# Fitting a minibinder to Rpo5

An arginine on a β-strand of Rpo5, a subunit of archaeal DNA-directed RNA polymerase, marks this site by hydrogen bonding to a tyrosine and the backbone of a 94-residue minibinder. All structures and binding changes described here are computed, not measured.

Target sequence: MPKKSKKKKVEKGKKEKLRSHSEIDITQHYLVPKHEILSEEEKKELLEKYKVKLEDLPKILITDPAISKLNPKPGDIVRIVRMDPVAGESVYYRVVIEE

Starting binder: GDEARFRRAVEILRNGGYRSPELRELLRELLASPSRRARARGVYLSLRAMYINYSYAASLLGVPVDRVRAADEESRLKEPTPERADAFADRVLQ

## 1. Arg69 and Arg76

The first mutant has tryptophan in place of the binder's helical Arg69, which rests on target Ala87, and glutamine in place of loop residue Arg76, which lies against target Tyr92 and hydrogen bonds to the Val91 backbone.

Predicted affinity holds roughly steady, so the starting design stays. Trp69 adds target Val86, while Gln76 keeps Tyr92 but loses the hydrogen bond. Gains and losses may cancel.

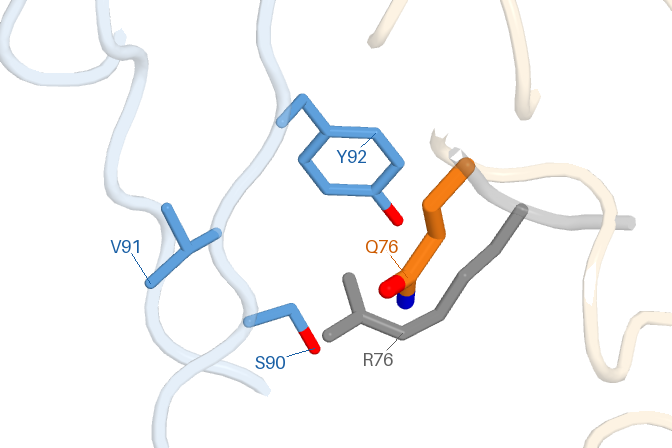
Glutamine (orange) in place of Arg76 (gray), with target Ser90, Val91 and Tyr92 (blue). Throughout, dashed lines are the polar contacts of just the one model drawn; the discussion ignores those that don't recur across predictions.

## 2. Arg24

Alanine goes in place of Arg24, which leans from the binder's second helix onto target Ile26 and Thr27.

The substitution is predicted to be harmless but is not kept. Alanine makes no lasting contact, suggesting that the arginine contributes little.

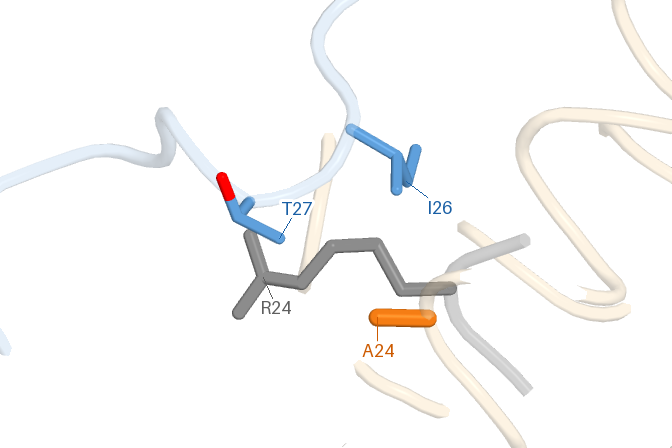
Alanine in place of Arg24, with target Ile26 and Thr27.

## 3. Gly16

This mutant has aspartate in place of Gly16, a binder loop residue grazing target Lys59, Ile60 and Leu61.

It comes out behind in the prediction, with no reliable binding pose. The loop may need glycine's small size or unusual backbone freedom.

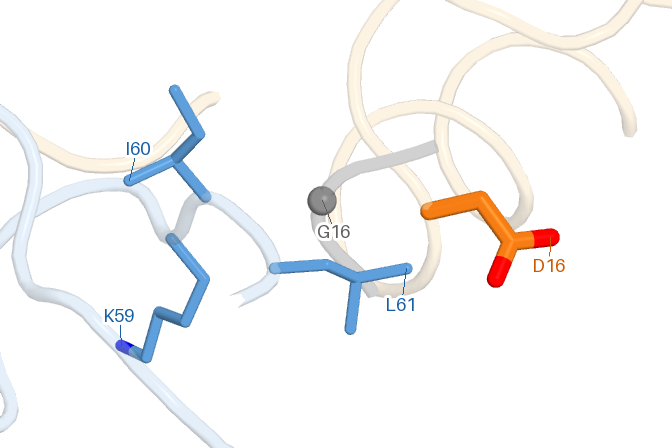
Aspartate in place of Gly16, with target Lys59, Ile60 and Leu61.

## 4. Gly16 and Tyr56

Glutamine in place of Gly16, beside that same target strand, accompanies aspartate in place of Tyr56, which contacts target His29 from the binder's fourth helix.

Predicted affinity falls, and the pose is uncertain. Either crowding the loop or removing the aromatic ring could be responsible.

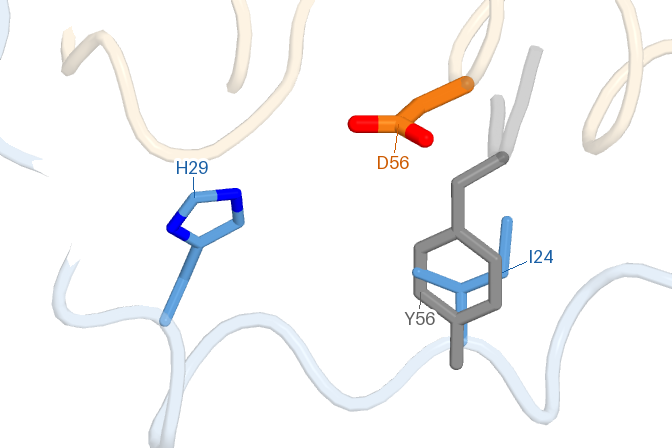
Aspartate in place of Tyr56, with target Ile24 and His29.

## 5. Tyr51

The binder receives glutamate in place of loop residue Tyr51, which sits against target Ile26 and Tyr30 and forms a backbone hydrogen bond with the latter.

The mutant finishes about level in the prediction and is set aside. Glu51 only brushes target His29, and binder Leu31 leaves Ile24, so this patch seems dispensable.

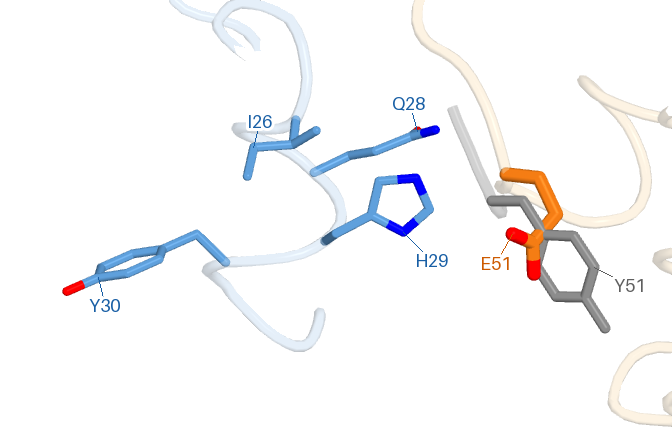
Glutamate in place of Tyr51, with target Ile26, Gln28, His29 and Tyr30.

## 6. Gly16 and Glu79

Methionine in place of Gly16, near target Leu61, joins phenylalanine in place of Glu79. This binder loop glutamate forms a salt bridge with target Lys59 and a backbone hydrogen bond with Asp56.

The pair is predicted to be harmful, and no dependable pose emerges. Losing glycine could suffice to explain this, leaving phenylalanine's effect unknown.

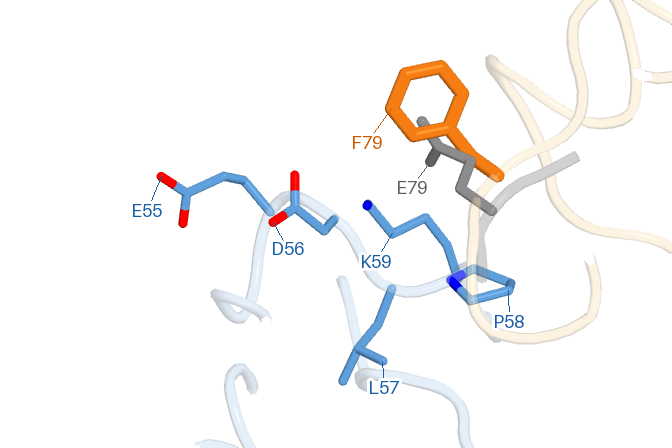
Phenylalanine in place of Glu79, with target Glu55 through Lys59.

## 7. Gly16

Asparagine goes in place of the binder's Gly16, which lightly touches target Lys59 through Leu61.

The modelled interface deteriorates, again without a trustworthy pose. Since neutral asparagine fares poorly like aspartate, the likely problem is size or backbone shape rather than charge.

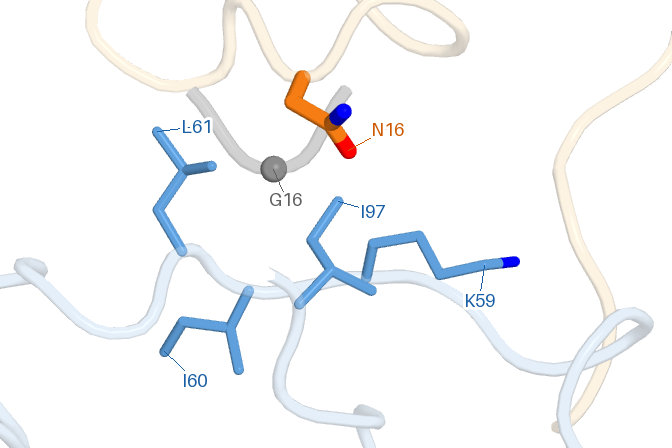
Asparagine in place of Gly16, with target Lys59, Ile60, Leu61 and Ile97.

## 8. Gly17 and Asn53

The binder's loops receive alanine in place of Gly17, which has no stable contact, and leucine in place of Asn53, which skims target His29, Arg82, Asp84 and Pro85.

Predicted affinity rises sharply, making this the best design so far. Leu53 settles against Asp84 and Pro85, and Ala17 grazes Leu61. The backbones of binder Gly16 and Met50 gain hydrogen bonds to Leu61 and Arg82, respectively, while Leu31 leaves target Ile24 and Tyr51 leaves Ile26. Leucine may suit the nonpolar proline ring and alanine may steady its loop, but their effects cannot be separated.

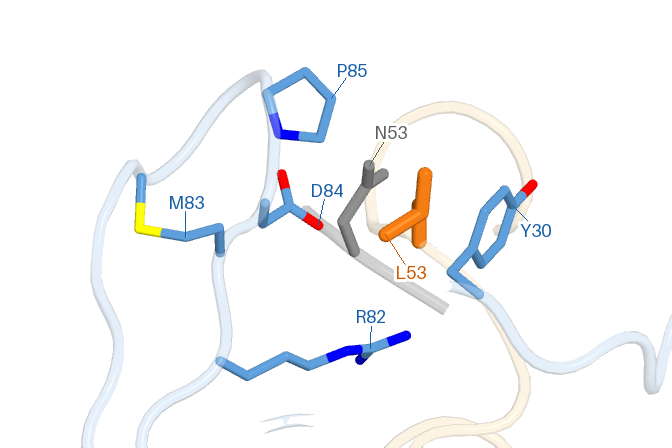
Leucine in place of Asn53, with target Tyr30 and Arg82 through Pro85.

## 9. Arg24 and Ala71

Next come glutamate in place of Arg24 and valine in place of Ala71. Neither helical binder residue has a steady target contact at this stage.

The mutant comes out ahead in the prediction, and both substitutions carry forward. Glu24 merely brushes target Thr27 and Val71 makes no lasting contact, so the contacts do not explain the gain.

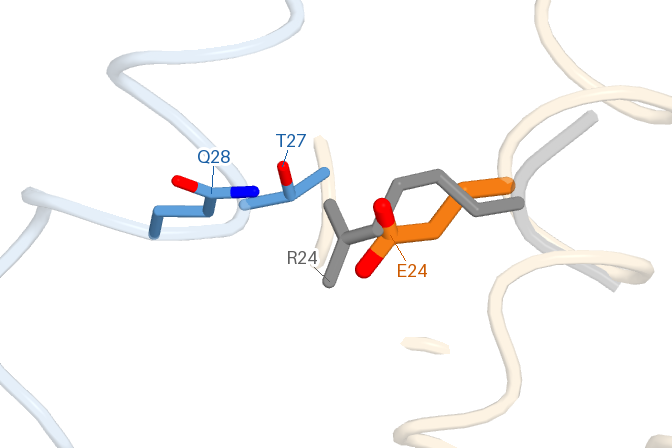
Glutamate in place of Arg24, with target Thr27 and Gln28.

## 10. Gly16 and Arg76

This mutant has leucine in place of Gly16, whose backbone now bonds to target Leu61, and serine in place of Arg76, the binder's link to Val91 and Tyr92.

Predicted affinity falls steeply, with no reliable pose. Leucine probably disturbs the glycine loop, and serine may be too short to replace arginine's contacts.

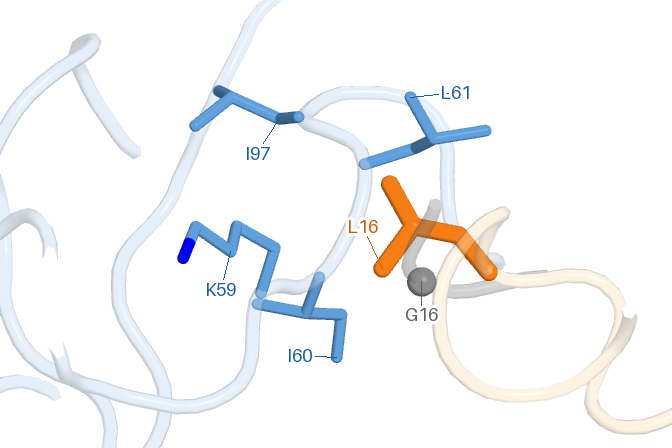
Leucine in place of Gly16, with target Lys59, Ile60, Leu61 and Ile97.

## 11. Leu31 and Ile52

Isoleucine goes in place of helical Leu31, now without a steady target contact, and methionine in place of Ile52. This binder loop residue touches target Ile26 and hydrogen bonds through its backbone to Arg82.

The modelled interface deteriorates. Met52 keeps the bond but loses Ile26, and Ile31 gains nothing. Flexible methionine may fit less snugly, or β-branched isoleucine may unsettle the helix.

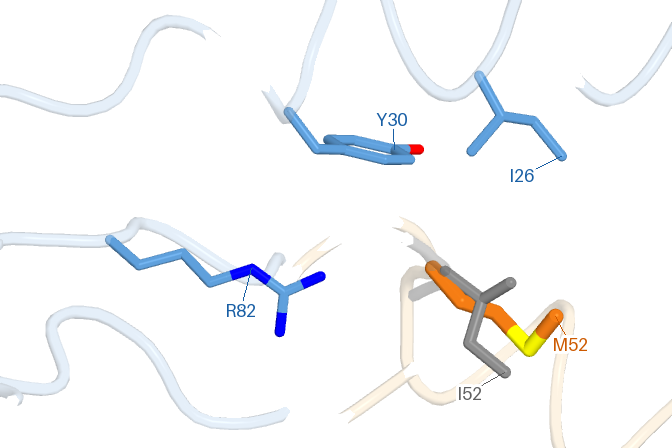
Methionine in place of Ile52, with target Ile26, Tyr30 and Arg82.

## 12. Ile52 and Leu77

Glutamine in place of Ile52, beside target Ile26 and Arg82, comes with tryptophan in place of Leu77, a binder loop residue resting on target Tyr50.

The mutant lands far behind in the prediction. Trp77 reaches target Leu46 and Tyr93 as well as Tyr50, and binder Arg28 meets Ile26. However, Gln52 leaves Ile26, binder Met50 loses its bond to Arg82, and Tyr54 leaves Val86. Either the polar glutamine or the bulky ring may shift the central loop.

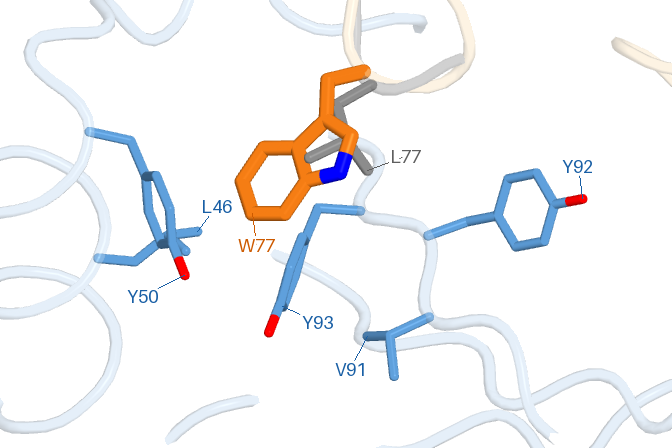
Tryptophan in place of Leu77, with target Leu46, Tyr50 and Val91 through Tyr93.

## 13. Tyr54 and Arg76

Phenylalanine goes in place of the binder's helical Tyr54, which covers target Asp84, Val86 and Ala87 and bonds to Asp84 through its backbone. Glutamate goes in place of Arg76, beside target Val91 and Tyr92.

The pair is predicted to be very harmful. Phe54 loses only Val86, but Glu76 disengages altogether. Binder Met50 loses its Arg82 bond and Leu53 leaves Asp84, although Arg69 gains a bond to the target's Glu89 backbone. Glutamate cannot donate arginine's hydrogen bond and may be repelled by nearby acidic residues, but the missing tyrosine hydroxyl could also matter.

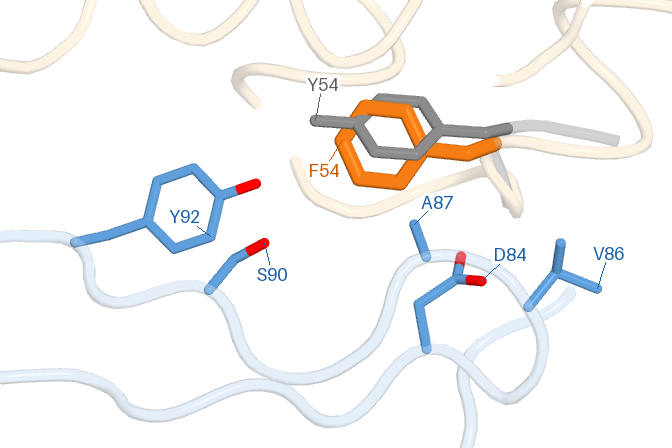
Phenylalanine in place of Tyr54, with target Asp84, Val86, Ala87, Ser90 and Tyr92.

## 14. Tyr18 and Glu24

The binder takes leucine in place of Tyr18 and lysine in place of Glu24. The loop tyrosine lies against target Lys59, Ile60 and Arg94, hydrogen bonding to Arg94 and the Lys59 backbone; the glutamate grazes Thr27.

Predicted affinity is essentially unchanged, and neither substitution is kept. Leu18 contacts target Tyr30, Ile60 and Arg94 without hydrogen bonds. Lys24 reaches Ile26 as binder Ile52 leaves it, and Tyr54 leaves Val86. New packing may offset these losses.

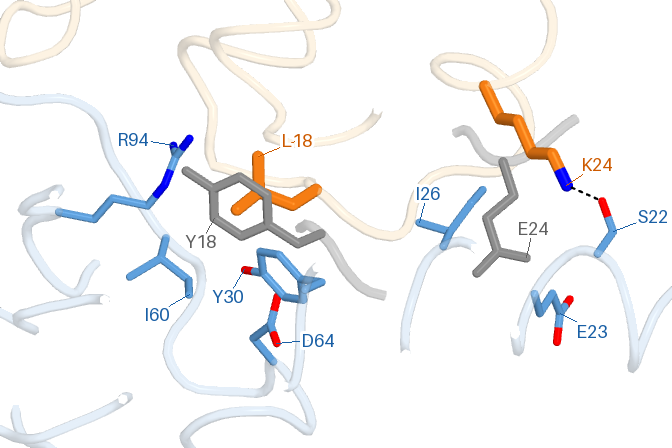
Leucine in place of Tyr18 and lysine in place of Glu24, with target Ser22, Glu23, Ile26, Tyr30, Ile60, Asp64 and Arg94.

## 15. Lys78

Phenylalanine goes in place of Lys78, a binder loop residue in glancing contact with target Asp56 and Pro58.

The modelled interface improves, giving a new best design so far. Phe78 rests on target Val52, while binder Arg76 gains Ser90, Leu77 gains Leu57 and Tyr54 loses Val86. The ring probably covers nonpolar surface that charged lysine leaves exposed.

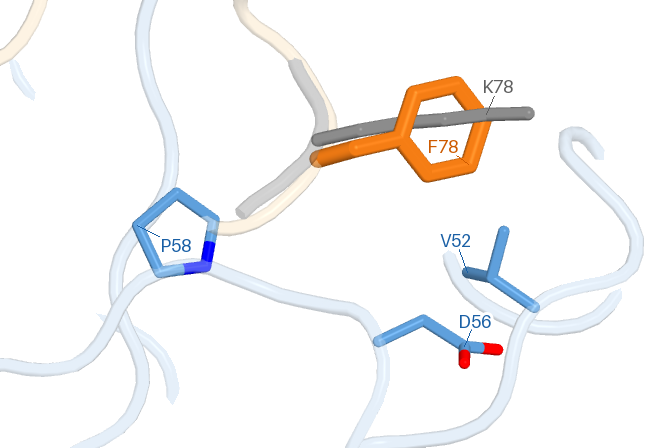
Phenylalanine in place of Lys78, with target Val52, Asp56 and Pro58.

## 16. Met50 and Glu79

This mutant has leucine in place of the binder's Met50, which sits against target Ile80, Arg82 and Tyr92, and isoleucine in place of Glu79, which contacts Asp56 and forms a salt bridge with Lys59.

Predicted affinity rises, and both substitutions stay. Leu50 adds target Arg94, and Ile79 lies along Asp56 through Lys59. Their backbone bonds to Arg82 and Asp56 persist, though Arg76 and Leu77 lose their newest contacts. Nonpolar packing seems to outweigh the lost salt bridge, but neither substitution is tested alone.

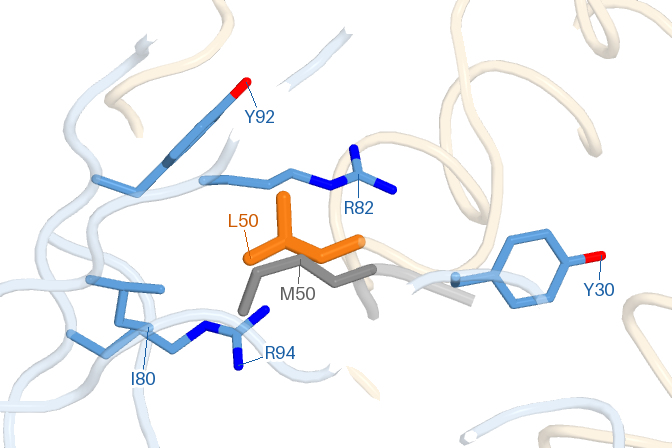
Leucine in place of Met50, with target Tyr30, Ile80, Arg82, Tyr92 and Arg94.

## What Rpo5 wants from a binder

The mutant from step 16 is the best overall, far ahead of the start in the prediction, with a confidently modelled interface.

Final binder: GDEARFRRAVEILRNGAYRSPELEELLRELLASPSRRARARGVYLSLRALYILYSYAASLLGVPVDRVRAVDEESRLFIPTPERADAFADRVLQ

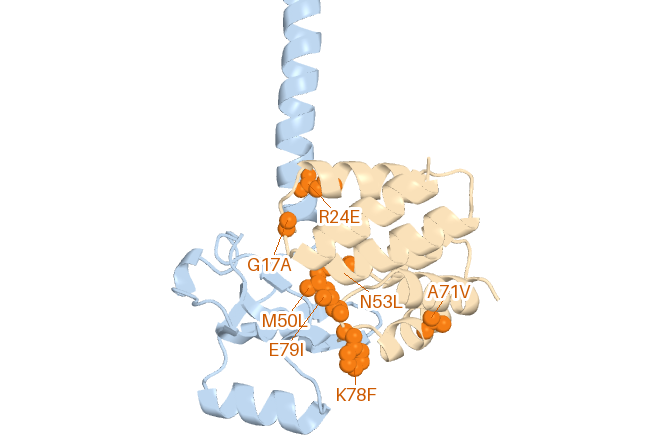
The final complex, with the target pale blue, the binder pale orange and side chains that differ from the start as orange spheres.

The predictions favor backbone hydrogen bonds surrounded by nonpolar packing. Binder Gly16 bonds to target Leu61, Arg48 to Arg94, Leu50 and Ile52 to Arg82, Tyr54 to Asp84, and Ile79 to Asp56. The favored design sets aliphatic side chains at binder positions 50, 53 and 79, against target Ile80, Pro85 and Pro58, respectively. Phe78 on target Val52 is the only gain traced to a single substitution. Ala17, Glu24 and Val71 arrive in favorable pairs, with uncertain individual roles.

The predictions also favor keeping Ile52, Tyr54 and a long hydrogen bond donor at 76, although this evidence comes from paired substitutions. Positions 18, 24 and 51 appear more tolerant. Above all, they argue against any side chain at position 16, and against trading the central loop's bonds to target Arg82 for extra contacts at the edge.